Side-chain changes in a nanobody against Immunity protein 30

The target, Immunity protein 30 from Lachnospiraceae (possibly one domain of it): MKYYKELTAAIISEDFYLTDEIISKIKTEDDSIEYVTMILTFMENNPDIDYGMPGPIVHYVEKYYQSGYEQLLHESVIRKPTVHTLWMFNRVINGSDKPEKEKYLSSLKEISNNIGNVGVIHI

The starting nanobody, and first reference: QVQLVESGGGLVQPGGSLRLSCAASGFTISRYSMYWVRQAPGKGPEWLSHMLGLLGIKKYTDSVKGRFTISRDNAKNTLYLQMNSLKPDDTAVYYCVADLGPPPGAYYWGQGTQVTVSS

The predicted pose of the binder on its target:
């Protein structure tokens, strides 16, 4: 991934304009679903960074919606759920067909049972 | 038809309290992420508080944390914002917002309710 270090530095800085500029270079020069995996792993390890609502990296990974994003996100929230990736997952659930939706809801219930009371998180 | 109707705004003195309500119709609020957003005159929108999806995770911006409380009553299909220790800087139009979409999102806004904090 040509832009891995540059992208992660921009994300840490919470400079959404810089992050979006780097995303534009990725889209043009190095577009790959490998960036989705990298971004999700980064979010797992950095749950307290402000990514925006939704922000540039969420817009980028959601470009892969119905093209592999759902499976990667599902694996991510099972592996290490965060407030932000659970928010992203709810958007996937909103658009899912009944068989997939039932699978995702079952996973969400398991996640909720493991992290206790998720109804109150303050930042 | 999706509809969000805010109420409970008004004029209040500094240090006072208000409770905003957002009555939703056309969808079940317990399944979707819901938000309170305010817009003061001459300023951009400020996303104050989130009720995040099925799990109901609550988030707040620093400017209102500890003073405002988001909640929902799923039986009434209604979202609430309890606002305490109000300041003149809280004067704004307050909007209820819902995200009903799959990626990239489908956002619906209410009409807004005016909150004015003044002596």

The site is mostly helical. The binder's CDR1 lies by target Trp87, Asn90 and Asn94, CDR2 reaches target Val83, Leu86 and Leu108, and CDR3 meets target Glu62, Tyr65 and Arg91. Numbering is sequential along each chain, not an antibody scheme.

All structures and binding effects here are computed predictions, not measurements. Each design changes the binder and is compared with the reference, the best design so far.

What does p.Leu55Ser/p.Gly105Ser do?

Result: The modelled interface deteriorates. In CDR2, Leu55 rests against target Leu86 and Leu108, whereas the small, polar serine only grazes target Val120. In CDR3, Ser105 gains a hydrogen bond to target Arg91, which probably cannot repay the lost hydrophobic contact. The reference stays.

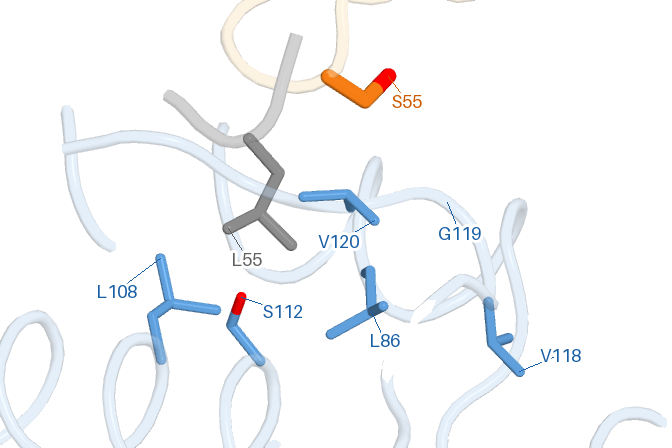
The p.Leu55Ser change near target Leu86, Leu108 and Val120, with the old side chain gray, the new one orange and target residues blue. The close-ups each come from a single predicted structure, whose polar contacts are dashed; a bond that most other predictions lack is treated as absent in the text.

How does p.Leu52Ile/p.Leu54Tyr fare in CDR2?

Result: It is predicted to be beneficial and becomes the reference. Leu52 leans on target Trp87, while Ile52 also reaches target Val83 and Asn90. Tyr54 keeps leucine's backbone hydrogen bond to target Asn90 and contact with Leu108, adding target Ile93 and Leu105. Both plausibly bury more nonpolar surface, so they share the credit.

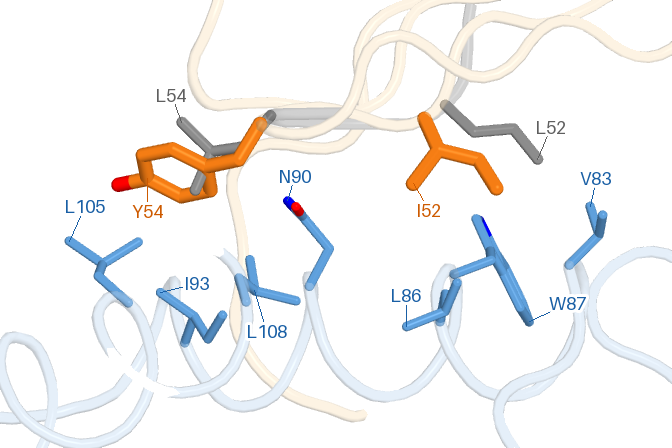
The p.Leu52Ile/p.Leu54Tyr changes among target Val83, Trp87, Asn90, Ile93 and Leu105.

What follows from p.Tyr32Lys/p.Gly105Phe?

Result: The pair is predicted to be neutral and is not kept. In CDR1, lysine meets target Asn94 as tyrosine does. Where Gly105 only brushes target Arg91, phenylalanine spreads across target Pro54, Val58, His59, Trp87 and Arg91. However, binder Pro104 and Tyr107 lose their hydrogen bonds to that arginine, perhaps cancelling the gain.

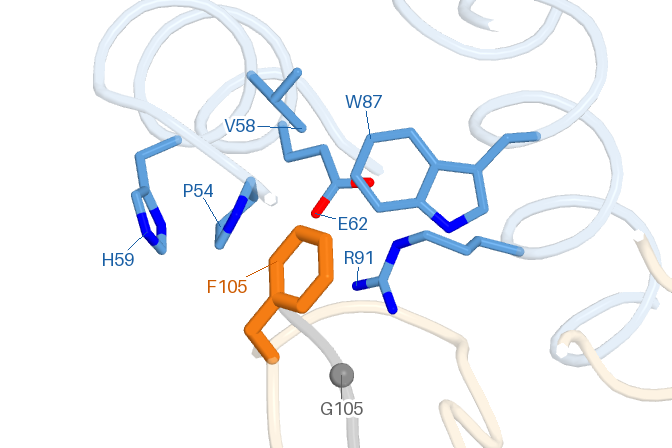
The p.Gly105Phe change beside target Pro54, Val58, His59, Trp87 and Arg91.

What is the effect of p.Leu100Thr/p.Gly101Ser in CDR3?

Result: The prediction is deleterious. Neither residue at 100 has steady target contact, and Ser101 merely skims target Arg91, where glycine skims both Arg91 and Asn94. Binder Tyr107 loses its hydrogen bond to target Arg91, but other bonds form, so the contacts do not clearly explain the decline.

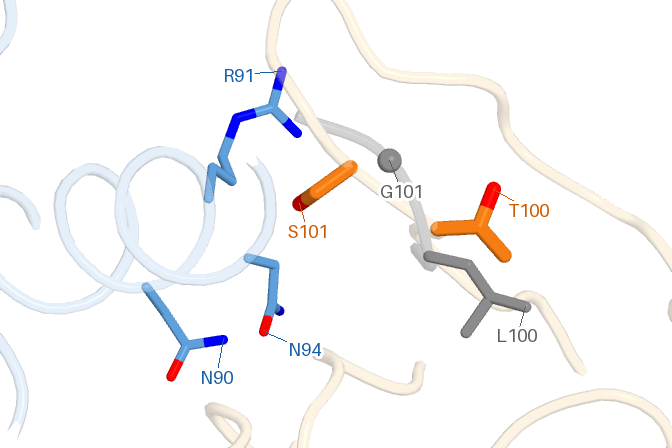
The p.Leu100Thr/p.Gly101Ser changes near target Asn90, Arg91 and Asn94.

How does p.Tyr32Lys/p.Ser33Asn compare in CDR1?

Result: The modelled interface improves, and both changes carry forward. Ser33 hardly reaches target Trp87 and Asn90, but the longer asparagine sits against both and hydrogen-bonds to the Trp87 backbone. Lys32 has a lighter hold on target Asn94 than tyrosine. Asparagine therefore seems the likelier contributor, although it is not tested alone.

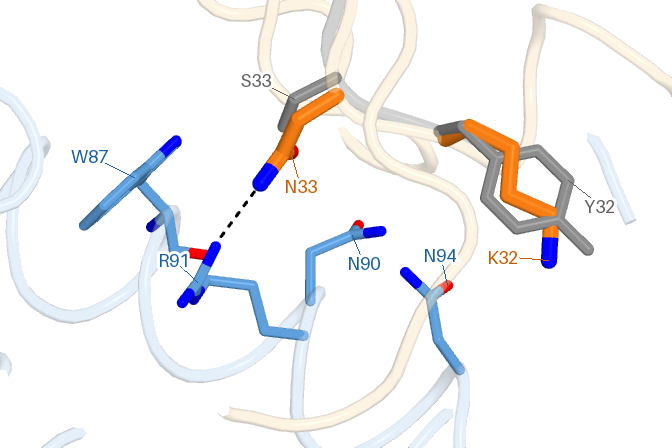
The p.Tyr32Lys/p.Ser33Asn changes facing target Trp87, Asn90 and Asn94.

What happens with p.Arg31Glu/p.Gly105Phe?

Result: This design is predicted to be beneficial and takes over as the reference. Glu31 keeps arginine's backbone hydrogen bond to target Asn90 and adds one to Asn94, which binder Tyr54 now also bonds to. Phe105 replaces glycine's faint contact with broad coverage of target Pro54, Val58, His59, Glu62, Trp87 and Arg91. The ring plausibly fills vacant space, but given the earlier neutral pairing, its value may depend on the accompanying residues.

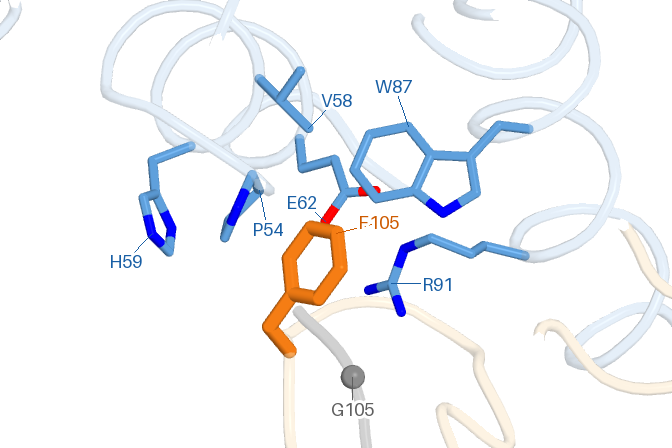
The p.Gly105Phe change among target Pro54, Val58, His59, Glu62, Trp87 and Arg91.

Where does p.Asn33Gln/p.Pro103Met lead?

Result: The modelled interface deteriorates sharply. Gln33 reproduces asparagine's contacts, and Met103 keeps proline's with target Glu62 and Tyr65 while adding Arg91. Nearby, binder Pro102 leaves target Tyr65 and Phe105 leaves target Glu62. Losing proline's rigidity may rearrange CDR3, though the contacts hardly account for so large a decline.

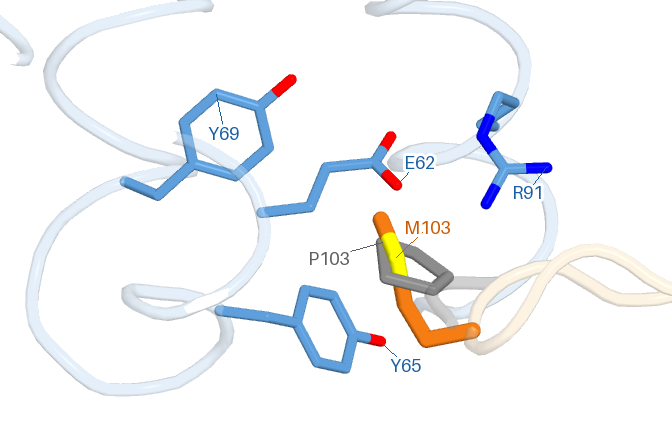
The p.Pro103Met change near target Glu62, Tyr65 and Arg91.

What about p.Pro103Gly/p.Phe105Asp in CDR3?

Result: These changes are predicted to be deleterious. Gly103 trades proline's contacts with target Glu62 and Tyr65 for a backbone hydrogen bond to target Arg91. Asp105 holds none of phenylalanine's broad patch and forms no steady salt bridge with that arginine. Removing both rings probably leaves this surface poorly covered.

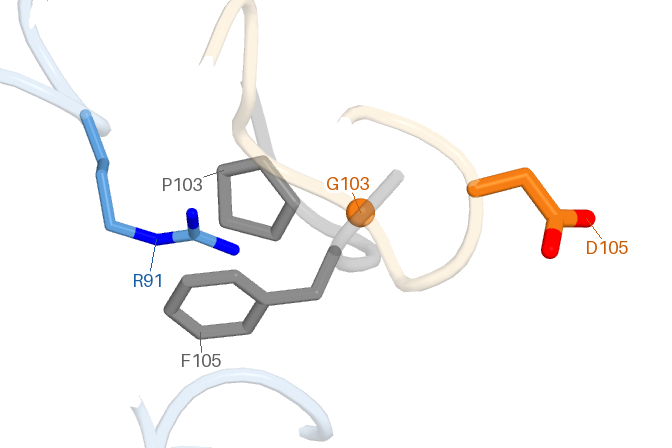
The p.Pro103Gly/p.Phe105Asp changes with target Arg91, the old binder overlaid on the new pose.

How does CDR1 respond to p.Asn33His/p.Tyr35Leu?

Result: The modelled interface deteriorates. His33 hydrogen-bonds to target Trp87, but gives up asparagine's bond to its backbone and the contact with target Asn90. Tyr35 lies against target Met53 and hydrogen-bonds to Trp87, whereas leucine, shorter and without a hydroxyl, scarcely reaches Met53. Either loss could contribute.

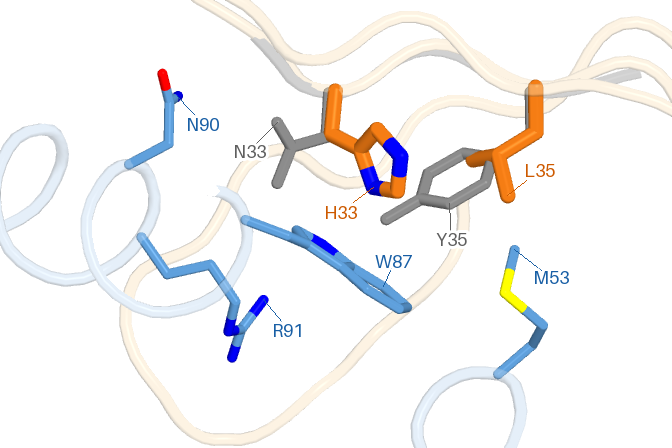
The p.Asn33His/p.Tyr35Leu changes beside target Met53, Trp87 and Asn90.

What comes of p.Ile52Asp/p.Pro103Gly?

Result: The pair is predicted to be strongly deleterious. In the reference, Ile52 nestles among target Val83, Leu86, Trp87 and Asn90, while aspartate only brushes Leu86 and Asn90. Gly103 again swaps proline's contacts for a backbone bond to target Arg91. The decline exceeds that of Gly103 with Asp105, suggesting that a charge suits the largely nonpolar surroundings of position 52 especially poorly.

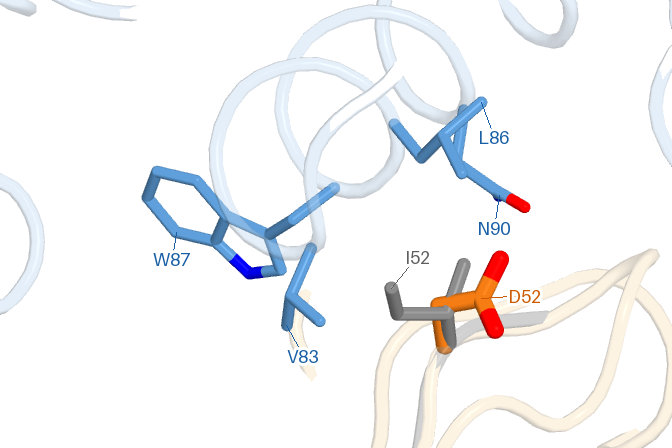
The p.Ile52Asp change among target Val83, Leu86, Trp87 and Asn90.

What does p.Asn33Tyr/p.Ile52Val bring?

Result: A large deterioration of the modelled interface. Tyr33 still meets target Trp87 and Asn90 but lacks asparagine's bond to the target backbone. Val52, just one carbon smaller than isoleucine, has no steady target contact, and binder Ile57 loses target Val83. The bulky tyrosine may be holding CDR2 away from the helix.

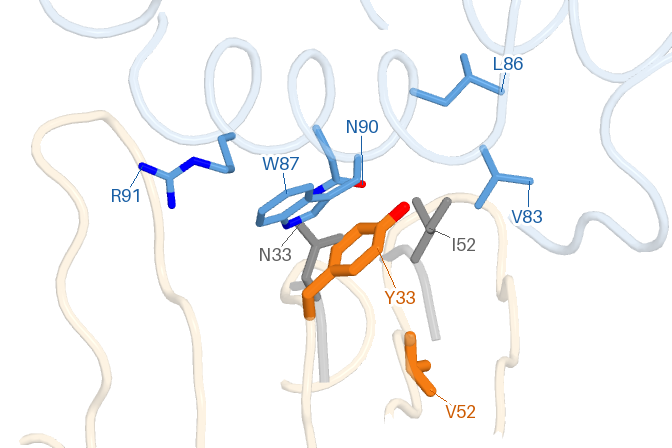
The p.Asn33Tyr/p.Ile52Val changes near target Val83, Leu86, Trp87 and Asn90.

How does p.Lys58Trp/p.Pro102Asp perform?

Result: It is predicted to be deleterious. Position 58 in CDR2 has no steady target contact as lysine or tryptophan. In CDR3, Pro102 rests on target Tyr65 and Gly95, but aspartate holds neither, and binder Pro103 also loses target Glu62 and Tyr65. This suggests that Pro102 helps seat the loop.

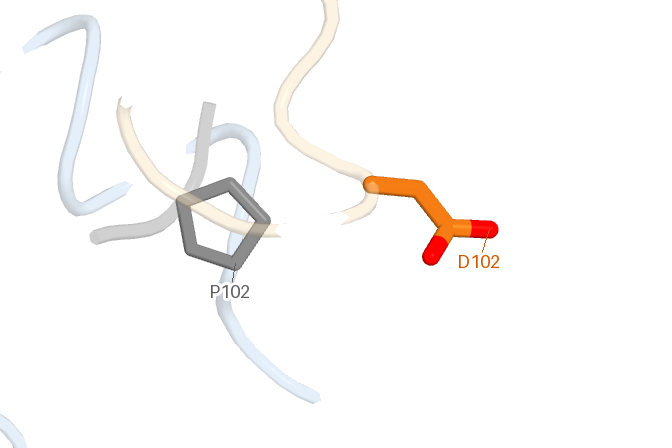
The p.Pro102Asp change, the old binder overlaid on the new pose, with no target residue near enough to draw.

What is the outcome of p.Gly53Leu/p.Pro102Arg?

Result: The modelled interface deteriorates greatly. In CDR2, Leu53 forms a backbone hydrogen bond to target Asn90, which glycine only grazes. Arg102 keeps proline's contact with target Gly95 but not Tyr65. Meanwhile, binder Glu31 loses its bonds to target Asn90 and Asn94, and Asn33 its bond to target Trp87, so the added bulk at 53 may displace CDR1.

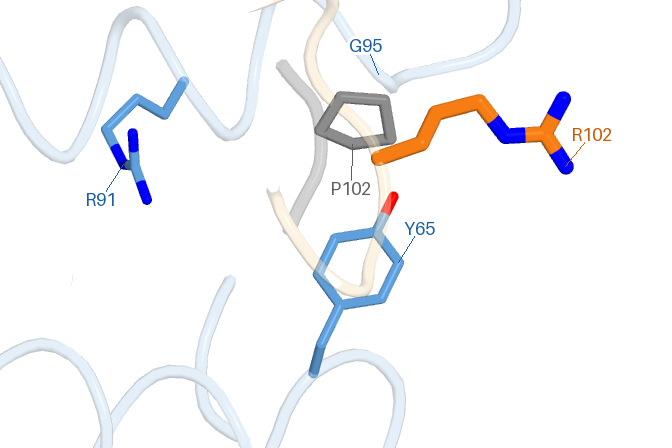
The p.Pro102Arg change near target Tyr65, Arg91 and Gly95.

What difference does p.Ile52Leu/p.Pro103Ala make?

Result: The predicted effect is deleterious. Leu52 keeps target Leu86 and Trp87 but misses isoleucine's contacts with Val83 and Asn90. Ala103 retains target Tyr65 but not Glu62, and binder Phe105 slips from target Val58, Glu62 and Trp87. All these side chains are nonpolar, so shape and loop rigidity probably matter.

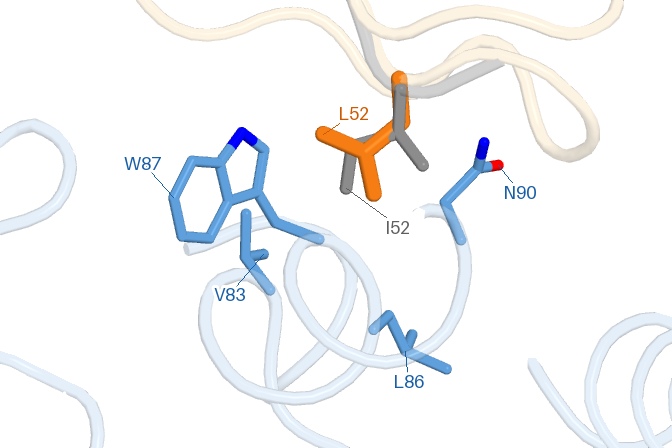
The p.Ile52Leu change among target Val83, Leu86, Trp87 and Asn90.

How does p.Asn33Phe/p.Leu100Val turn out?

Result: This design is predicted to be strongly deleterious. Position 100 only skims target Asn94 either way. Phe33 touches target Trp87 but loses Asn90 and cannot make asparagine's hydrogen bond. Binder Ile52, though unchanged, lets go of target Val83, Leu86 and Asn90, again suggesting that a large ring at 33 crowds CDR2.

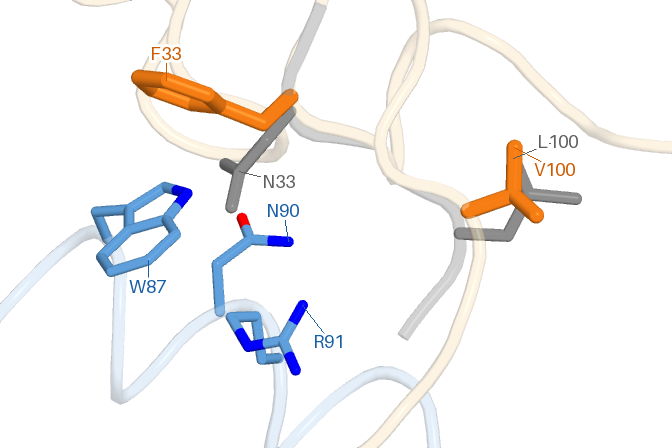
The p.Asn33Phe/p.Leu100Val changes near target Trp87, Asn90 and Arg91.

The best design overall carries p.Arg31Glu/p.Tyr32Lys/p.Ser33Asn/p.Leu52Ile/p.Leu54Tyr/p.Gly105Phe. Its interface is confidently modelled and greatly improves on the start in prediction.

Its sequence: QVQLVESGGGLVQPGGSLRLSCAASGFTISEKNMYWVRQAPGKGPEWLSHMIGYLGIKKYTDSVKGRFTISRDNAKNTLYLQMNSLKPDDTAVYYCVADLGPPPFAYYWGQGTQVTVSS

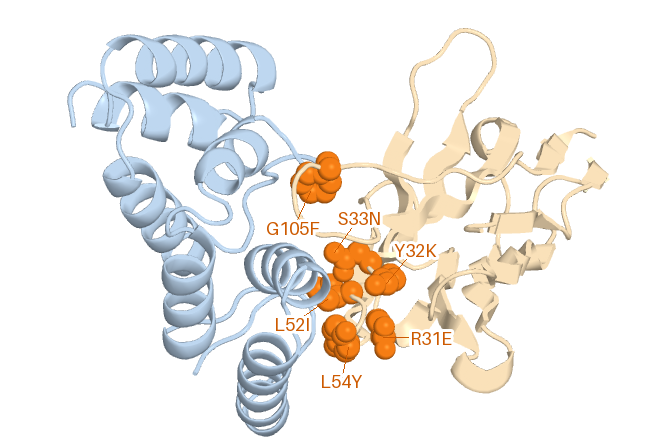
The whole final complex, target pale blue and binder pale orange, with side chains that differ from the start as orange spheres.

What does this target want from a binder? With changes made in pairs, individual roles remain inferences, but the predictions favor a close fit along the target helix bearing Trp87, Asn90 and Arg91. In CDR1, they favor compact, polar Asn33 bonding to the target Trp87 backbone, Tyr35 reaching target Met53 and Trp87, and backbone bonds from position 31. In CDR2, they favor branched, nonpolar Ile52 by target Val83 and Leu86, aromatic Tyr54 over target Ile93 and Leu105, and hydrophobic Leu55 against target Leu108. In CDR3, they favor rigid prolines at 102 and 103 by target Tyr65, and Phe105 across target Pro54, Val58 and His59, while Asp99 keeps its salt bridge to target Arg91.

The predictions argue against residues larger than asparagine at 33, bulk at 53, replacing either of those prolines, and small polar or charged side chains at 52, 55 or 105. A new hydrogen bond is not enough when the surrounding fit is lost.